# Designing an antibody Fv against an HTH arsR-type domain-containing protein

The target is an HTH arsR-type domain-containing protein: MDMNYNKYDEDAEMLKALAHPVRLCIVNGLLGKGTCNVSFMQNCLGMPQSTVSQHLQKLRVAGIVKGERTGTEITYSVCNPKVEKILEILNT

The starting Fv, numbered sequentially along each chain: VH: EVQLVQSGAEVKKPGASVKVSCKASGYSITYEVLHWVRQAPGQGLEWIGYINALFSQTTYRRKFQGRVTMTADTSTSTVYMELSSLRSEDTAVYYCARFFNFFVGKSDPYWGQGTLVTVSS VL: DVQVTQSPSSLSASVGDRVTITCRSSQSNYYSLGEYLLSWYLHKPGKAPQLLIYEASKRESGVPDRFSGSGSGTDFTLTISSLQPEDFATYYCQQFYDELYTFGQGTKVEIK

Modelled complex:
């Protein structure tokens, strides 16, 4: 039996990265703000910096967010159009 | 429906401690940042600090550092604020509150009913 | 520490009057993300404070359109275009800066 499940690998990894309440919160907040740095997220969410950074790294590896350096700070934004649509559906 | 229900009024002597509770109903406080604000008689609102219930992460205004301790019990959806070394100027109505969150945006702000703490000889 | 000063401390007005309250902060509450981190609250004796305006100019759900907020930098204004009987209360601005929240001293709006 020749079943090619490999075509789902990328979408499955993206969905696994979204399957966490904190990561869904971060993604939804970034979609609303456009861009945001770690310090602002940490302060507004009341979380340790290491916790916010770990979640951002998981999202970045899965291709959901990207970081851009502007001077001495790094700002994050959502860079996956499928994720934007998924969050739109979850928010209905 | 979201509610924040606080413990009842307290009368304390100078030097004592008070612990005020704030119980959330209608939702889980696991991912919430809850704030404490007080108002002394004839005075304005004064922010004390906040707690993130999941991480027990706290931030206090410097004036209260060393006298205030905030804790959470997520199994009962309750946060606590303890203020020690009470003085007469600590007499106030104490509120727990859920503020507008500048990152999340829509966080449905809500305030508890307030707890009167009276410090008198 | 951030200082937040409201003006006036109190005022007397009649139903139908236009009321303007100002809030000045010792630190700009502009964040690099294009946001002003300032809110306006209404507070009546015996009741919990009620959010009116967030992010300097955005009206909270259920707040009448006679309430508006404006301003930038360190100077902000709450305007009530036509005062109603239920609007007699104390008003507070609140700034978020560097993890801390600071309320102004309040402005009491009384019936003339």
């Amino acid at each position: 039996m020749d079943m090619n499940y490999n075509k789902y690998d990328e979408d499955a990894e993206m969905l696994k990265a979204l399957a966490h309440p904190v990561r869904l919160c971060i993604v939804n907040g970034l979609l609303g703000k456009g861009t945001c740095n770690v310090s602002f997220m940490q302060n507004c969410l009341g979380m340790p910096q290491s916790t916010v950074s770990q979640h951002l790294q998981k999202l970045r590896v899965a291709g959901i967010v990207k970081g851009e350096r502007t001077g001495t700070e790094i700002t994050y934004s959502v860079c996956n159009p499928k994720v934007e649509k998924i969050l739109e559906i979850l928010n209905t | 429906e979201v509610q924040l229900v606080q413990s009842g009024a307290e009368v304390k002597k100078p030097g004592a401690s008070v612990k005020v509770s704030c119980k959330a109903s209608g939702y889980s406080i696991t991912y919430e940042v809850l704030h404490w604000v007080r108002q002394a008689p004839g005075q304005g609102l004064e922010w004390i600090g906040y707690i993130n219930a999941l991480f027990s992460q706290t931030t206090y205004r410097r004036k209260f550092q060393g006298r205030v301790t905030m804790t959470a019990d997520t199994s009962t959806s309750t946060v606590y604020m303890e203020l020690s070394s009470l003085r007469s100027e600590d007499t106030a109505v104490y509120y727990c509150a859920r503020f507008f969150n500048f990152f999340v945006g829509k966080s449905d702000p809500y305030w508890g009913q307030g707890t009167l703490v009276t410090v008198s000889s | 520490d951030v200082q937040v000063t409201q003006s006036p401390s109190s005022l007397s007005a009649s139903v139908g009057d236009r009321v303007t309250i100002t809030c000045r902060s010792s630190q700009s509450n502009y964040y690099s993300l294009g946001e002003y981190l300032l809110s306006w609250y209404l507070h009546k004796p015996g009741k919990a404070p009620q959010l009116l305006i967030y992010e300097a100019s955005k009206r909270e759900s259920g707040v009448p359109d006679r309430f508006s907020g404006s301003g930038s930098g360190t100077d902000f204004t709450l305007t009530i275009s036509s005062l109603q009987p239920e609007d007699f209360a104390t008003y507070y601005c609140q700034q978020f800066y560097d993890e801390l929240y600071t309320f102004g001293q309040g402005t009491k709006v009384e019936i003339k």

All structures and binding effects here are computed predictions that only experiments could confirm.

## The light-chain loops and their heavy-chain partners

Would binding strengthen with phenylalanine in place of heavy-chain Tyr50, methionine in place of light-chain Tyr31 and aspartate in place of light-chain Glu35? No, it is predicted to weaken. The original residues respectively touch target Gly46, rest against target Phe40 and form a salt bridge with target Lys33. The variant has no reliable pose, and no single edit can be blamed. The parent sequence, meaning the best design so far, stays unchanged.

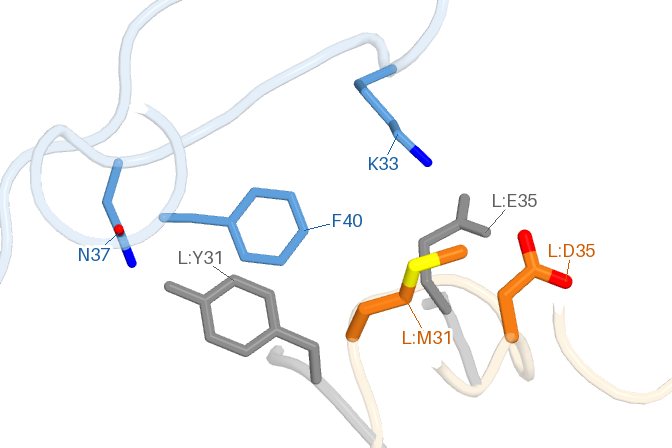
Light-chain Met31 and Asp35 overlaid on the parent pose near target Lys33, Asn37 and Phe40, with old side chains gray, new ones orange and target residues blue. Throughout, dashed lines are the polar contacts of just the one model drawn; the text follows the consensus of the predictions, so the two can differ.

Does combining tryptophan in place of heavy-chain Tyr31, methionine in place of light-chain Tyr31 and proline in place of light-chain Ser32 favour binding or disfavour it? The prediction is that it disfavours it. The tyrosines meet target Pro21 and Phe40 respectively, while the serine has no lasting contact. The new pose is uncertain. Both variants so far remove a ring from beside target Phe40, a possible shared cost.

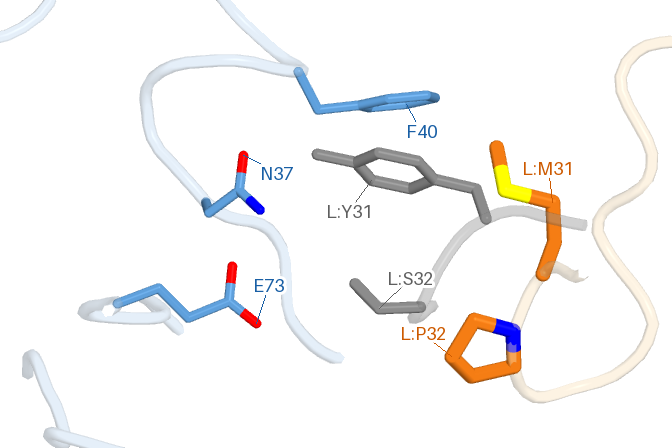
Light-chain Met31 and Pro32 overlaid on the parent pose near target Asn37, Phe40 and Glu73.

If only improvements are worth keeping, does asparagine in place of light-chain Glu99 qualify? It doesn't; predicted binding goes down. Glutamate lies against target Asn43, which the shorter asparagine only grazes. Contacts gained elsewhere, including light-chain Phe96 with target Asn43, apparently do not compensate.

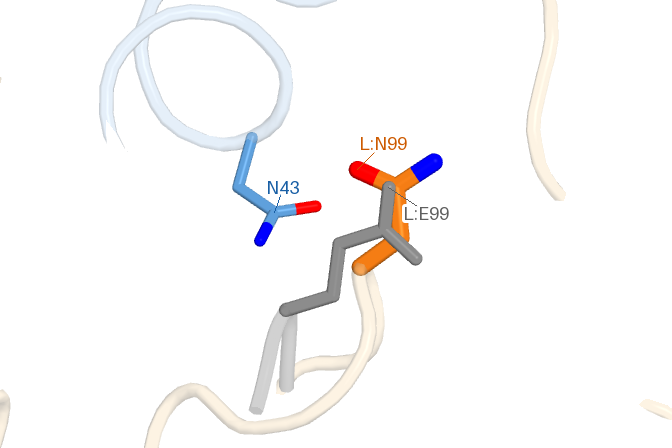
Asparagine in place of light-chain Glu99, beside target Asn43.

Is aspartate in place of light-chain Glu99 an improvement over the parent sequence? No, it is a predicted step backward. Aspartate keeps the charge but is one carbon shorter, so it may reach target Asn43 less well, though no dependable pose confirms this.

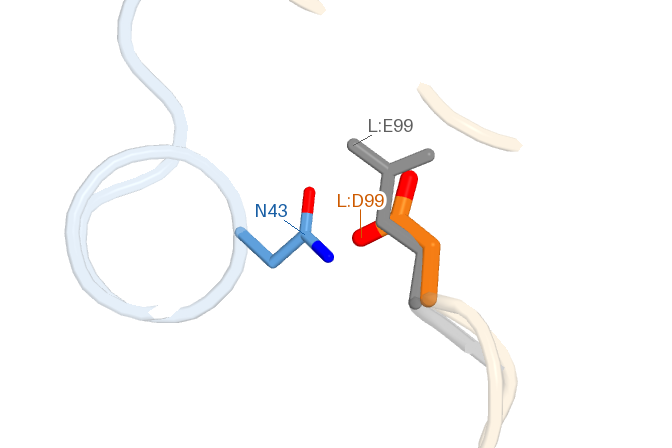
Aspartate in place of light-chain Glu99, overlaid on the parent pose beside target Asn43.

Would binding get stronger with histidine in place of heavy-chain Phe102, glutamine in place of light-chain Tyr97 and asparagine in place of light-chain Glu99? Yes, it is expected to. Heavy-chain His102 keeps the backbone hydrogen bond to target Lys33, and light-chain position 97 has no consistent contact before or after. Light-chain Asn99 now sits against target Asn43 and hydrogen-bonds to target Ser39 and Asn43. Since that asparagine fares worse alone, its effect seems to depend on its surroundings. All three edits enter the parent sequence.

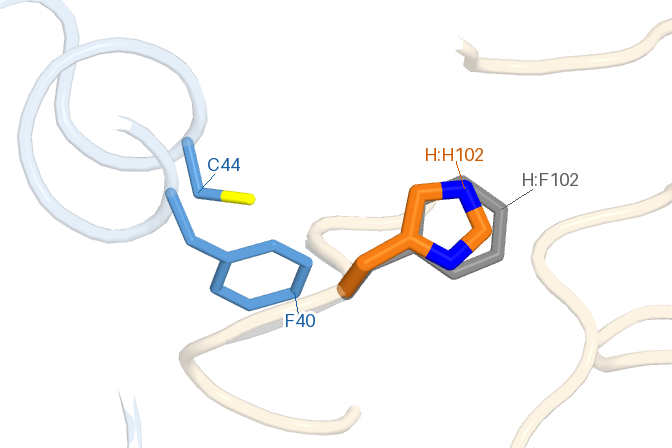
Histidine in place of heavy-chain Phe102, with target Phe40 and Cys44.

## The heavy-chain aromatic contacts

Do glutamine in place of heavy-chain His102, tyrosine in place of heavy-chain Phe103 and histidine in place of light-chain Asn99 together favour binding? They strongly disfavour it in the prediction. Heavy-chain Phe103, in CDR-H3, nestles among target Ile26, Gly29, Leu30, Cys36, Phe40, Met41, Cys44 and Leu45. A hydroxyl may suit this largely nonpolar pocket poorly, but the pose is unresolved and the other edits could contribute.

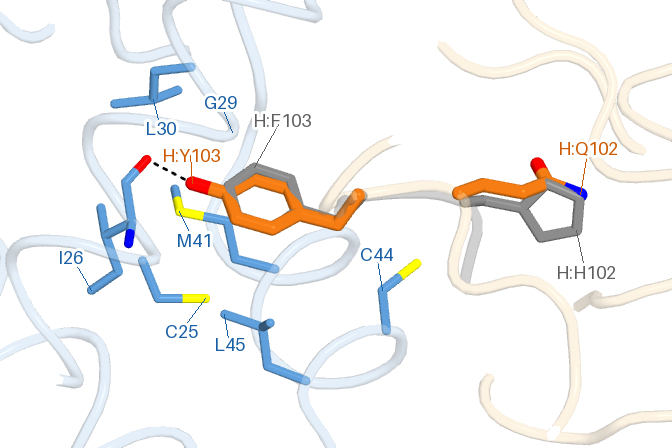
Heavy-chain Tyr103 and Gln102, with target residues including Ile26, Leu30, Met41 and Leu45.

If the binder carried isoleucine in place of heavy-chain Phe55, would it hold more tightly? No, modelled binding becomes far weaker. This CDR-H2 ring lies across target Met47, Pro48 and Thr51. No trustworthy pose emerges, but a smaller, branched side chain probably cannot replace that broad, flat face.

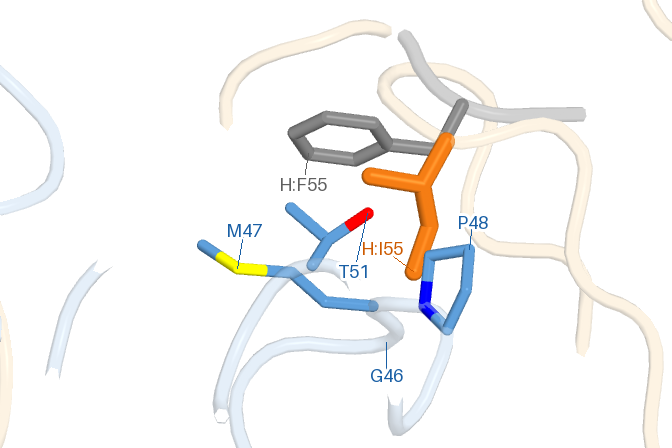
Isoleucine in place of heavy-chain Phe55, overlaid on the parent pose near target Met47, Pro48 and Thr51.

Does valine in place of heavy-chain Phe103 help binding or hinder it? It greatly hinders predicted binding. Valine is hydrophobic too, but would likely leave much of the pocket between target Ile26, Phe40 and Leu45 empty. Its contacts cannot be assigned with confidence.

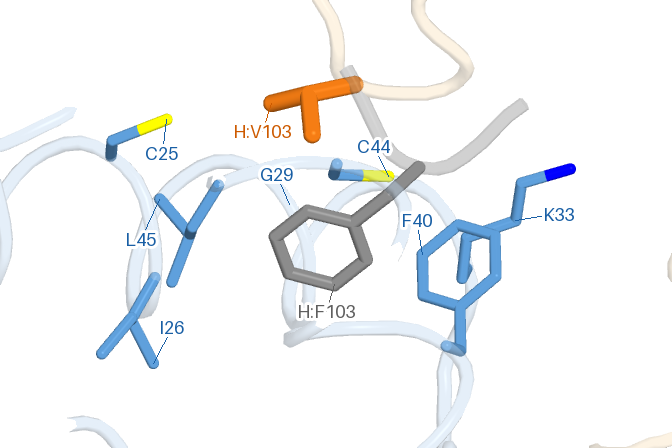
Valine in place of heavy-chain Phe103, near target Ile26, Gly29, Phe40 and Leu45.

## Around target Phe40 and Asn43

On a budget that covers only better binders, does threonine in place of light-chain Phe96 qualify? It doesn't; computed binding falls. The CDR-L3 ring touches target Phe40 and Asn43, whereas threonine reaches only the latter. Other light-chain residues gain contacts with target Asn43, but heavy-chain Asn101 loses its packing against target Cys44, and heavy-chain His102 its bond to target Lys33. The ring may help seat both chains.

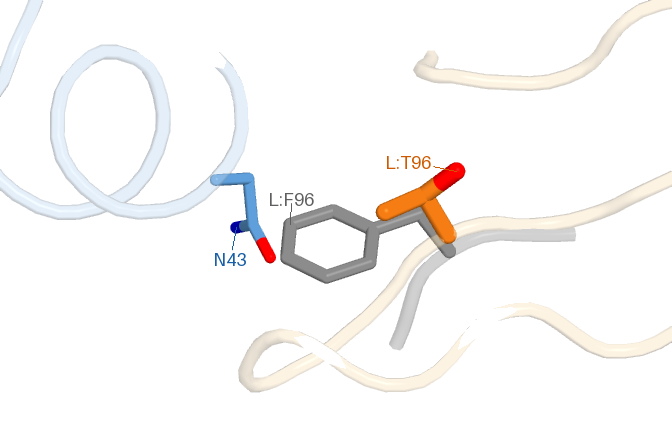
Threonine in place of light-chain Phe96 beside target Asn43, with the parent overlaid on the new pose.

Does asparagine in place of light-chain Leu37 improve on the parent sequence? No, it is predicted to be a large step backward. This CDR-L1 leucine presses against target Phe40, which asparagine hardly reaches, and heavy-chain Asn101 again loses its packing against target Cys44. Leucine and asparagine are similar in size, so nonpolar character is probably what matters.

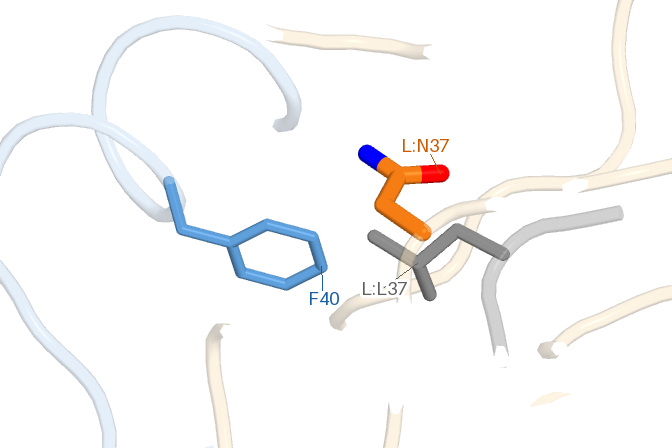
Asparagine in place of light-chain Leu37, beside target Phe40.

Would valine in place of heavy-chain Tyr50, arginine in place of light-chain Tyr31 and valine in place of light-chain Leu33 strengthen binding? No, it is expected to weaken sharply. In the parent sequence, heavy-chain Tyr50 hydrogen-bonds to target Asn43 and touches target Gly46, while light-chain Tyr31 and Leu33 meet target Phe40 and Lys33 respectively. Valine's side chain cannot supply that hydrogen bond, but with combined edits and no settled pose, the cause stays open.

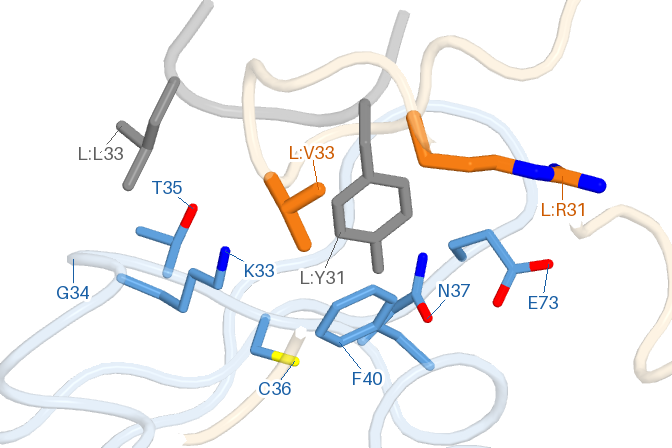
Light-chain Arg31 and Val33, near target Lys33, Gly34, Asn37 and Phe40.

## CDR-H2 along target Gly46 to Thr51

Does tyrosine in place of heavy-chain Phe55 favour binding or disfavour it? It favours predicted binding and joins the parent sequence. Unlike isoleucine, tyrosine keeps a ring against target Met47, Pro48 and Thr51. Elsewhere, heavy-chain Tyr50 gains a hydrogen bond to the backbone of target Asn43, and light-chain Ser32 to that of target Lys33. The added hydroxyl has no evident target partner, so the benefit may be indirect.

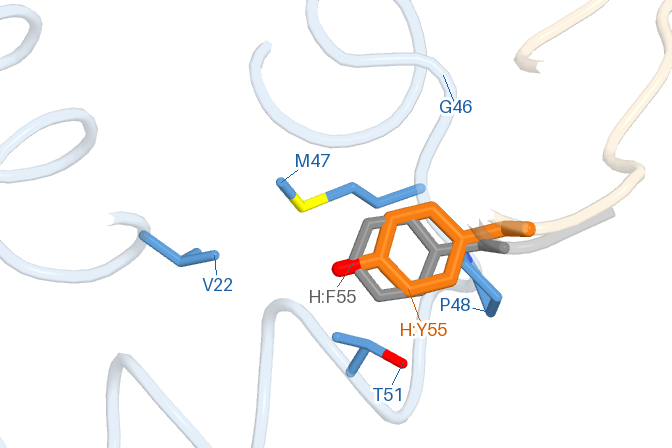
Tyrosine in place of heavy-chain Phe55, near target Val22, Met47, Pro48 and Thr51.

If stronger binding is the requirement, does tyrosine in place of heavy-chain Gln57 pass? It doesn't; modelled binding drops. Tyrosine keeps glutamine's contacts with target Gly46, Met47 and Pro48 and adds a hydrogen bond to target Gln42, while light-chain Leu33 loses touch with target Gly34. These contacts do not clearly explain the decline.

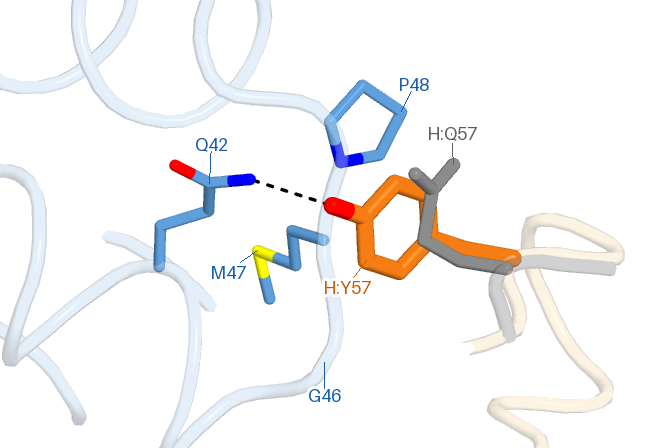
Tyrosine in place of heavy-chain Gln57, with target Gln42, Gly46, Met47 and Pro48.

## The target's pocket and the backbone at its rim

Is tyrosine in place of heavy-chain Phe103 an improvement on its own? No, it is a major predicted setback, with no reliable pose. Only a hydroxyl is added, which suggests that the pocket lined by target Ile26, Leu30 and Leu45 resists the extra bulk or polarity.

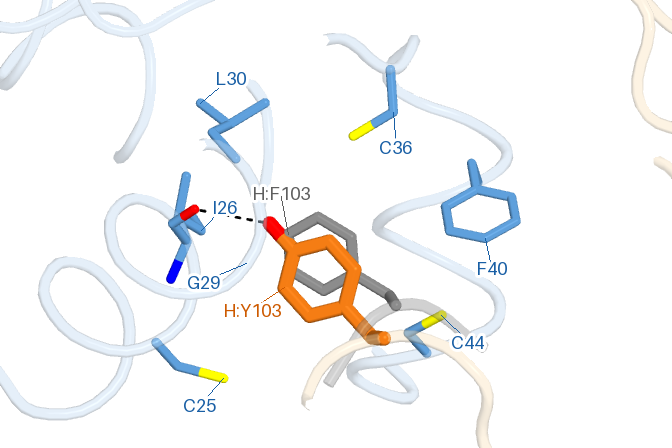
Tyrosine in place of heavy-chain Phe103, near target Ile26, Leu30, Cys36 and Phe40.

Would binding tighten with phenylalanine in place of heavy-chain Asn52, tyrosine in place of heavy-chain Phe103 and glutamine in place of light-chain Asn99? No, it is computed to be much weaker. Here the tyrosine does occupy the pocket, hydrogen-bonding to the backbone of target Ile26 and Leu30. However, heavy-chain Phe52 trades asparagine's bonds to the backbone of target Leu45 and Gly46 for contact with target Met47. Light-chain Gln99 bonds to target Asn43 and Met47 instead of Ser39, and heavy-chain Tyr50 loses its bonds to target Asn43. The new bonds apparently cannot repay these losses and the cost of burying a hydroxyl.

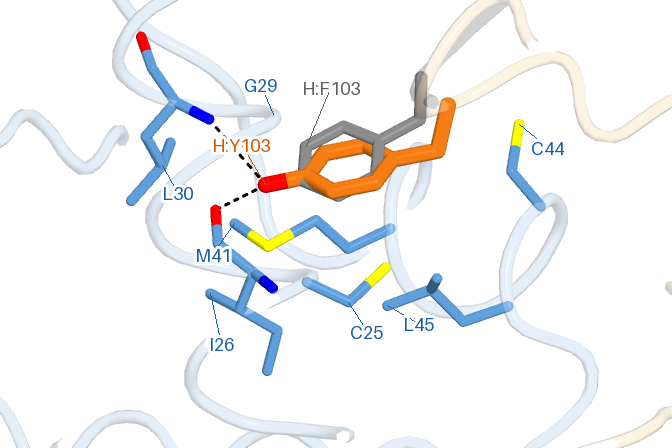
Tyrosine in place of heavy-chain Phe103, near target Cys25, Ile26, Leu30 and Met41.

Is asparagine in place of heavy-chain Val33 favourable or unfavourable for binding? It is predicted to be favourable, and the edit is kept. This CDR-H1 valine only brushes target Cys44, Leu45 and Gly46. Asparagine hydrogen-bonds to the backbone of target Asn43 and Cys44, near the end of a helix, where carbonyls often lack partners. That seems to outweigh losses elsewhere, including the bond from heavy-chain Asn52 to the backbone of target Gly46.

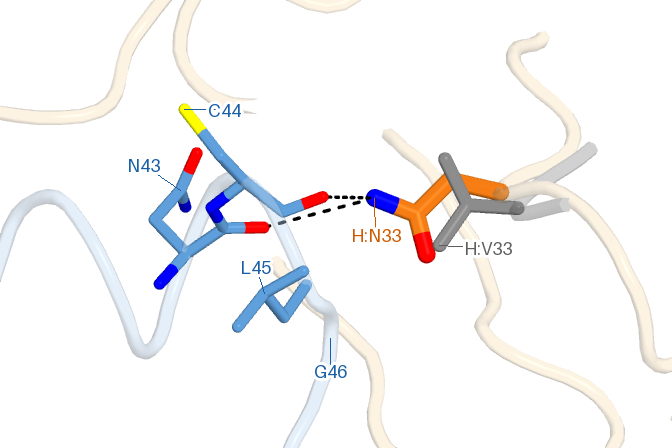
Asparagine in place of heavy-chain Val33, with target Asn43, Cys44, Leu45 and Gly46.

## The whole interface

The best design overall is: VH: EVQLVQSGAEVKKPGASVKVSCKASGYSITYENLHWVRQAPGQGLEWIGYINALYSQTTYRRKFQGRVTMTADTSTSTVYMELSSLRSEDTAVYYCARFFNHFVGKSDPYWGQGTLVTVSS VL: DVQVTQSPSSLSASVGDRVTITCRSSQSNYYSLGEYLLSWYLHKPGKAPQLLIYEASKRESGVPDRFSGSGSGTDFTLTISSLQPEDFATYYCQQFQDNLYTFGQGTKVEIK

It carries heavy-chain Asn33, Tyr55 and His102 with light-chain Gln97 and Asn99. Its predicted binding is far better than that of the starting Fv, and its interface is modelled with confidence.

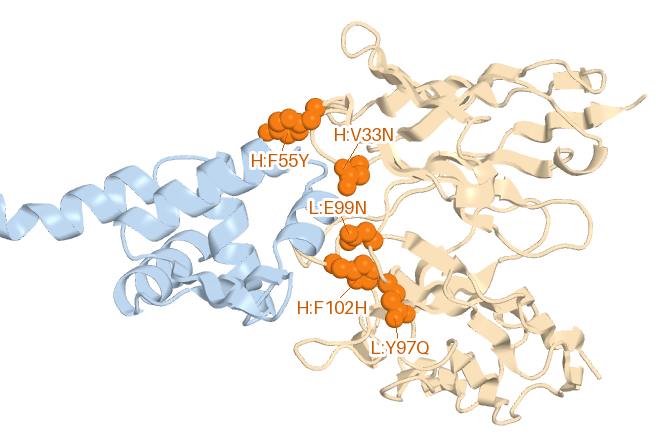
The final complex, with the target pale blue, the binder pale orange and side chains that differ from the start as orange spheres.

The predictions favour phenylalanine at heavy-chain 103 for the target's nonpolar pocket, and an aromatic ring, preferably tyrosine, at heavy-chain 55 over target Met47, Pro48 and Thr51. They also favour covering target Phe40 with the hydrophobic light-chain Leu37 and Phe96.

Around this core, the preferred design offers polar partners. Heavy-chain Asn33, Tyr50, Asn52 and Asn101 hydrogen-bond to the target backbone from Asn43 to Leu45, and light-chain Glu55 pairs with target Lys33. Light-chain Asn99 reaches target Ser39, although it is favoured only alongside its companion edits.

The predictions argue against shrinking the interface rings, adding a hydroxyl inside the pocket, or putting polar side chains against target Phe40. Extra hydrogen bonds alone do not ensure better predicted binding; they appear most useful where they engage the target's backbone while leaving the hydrophobic core intact.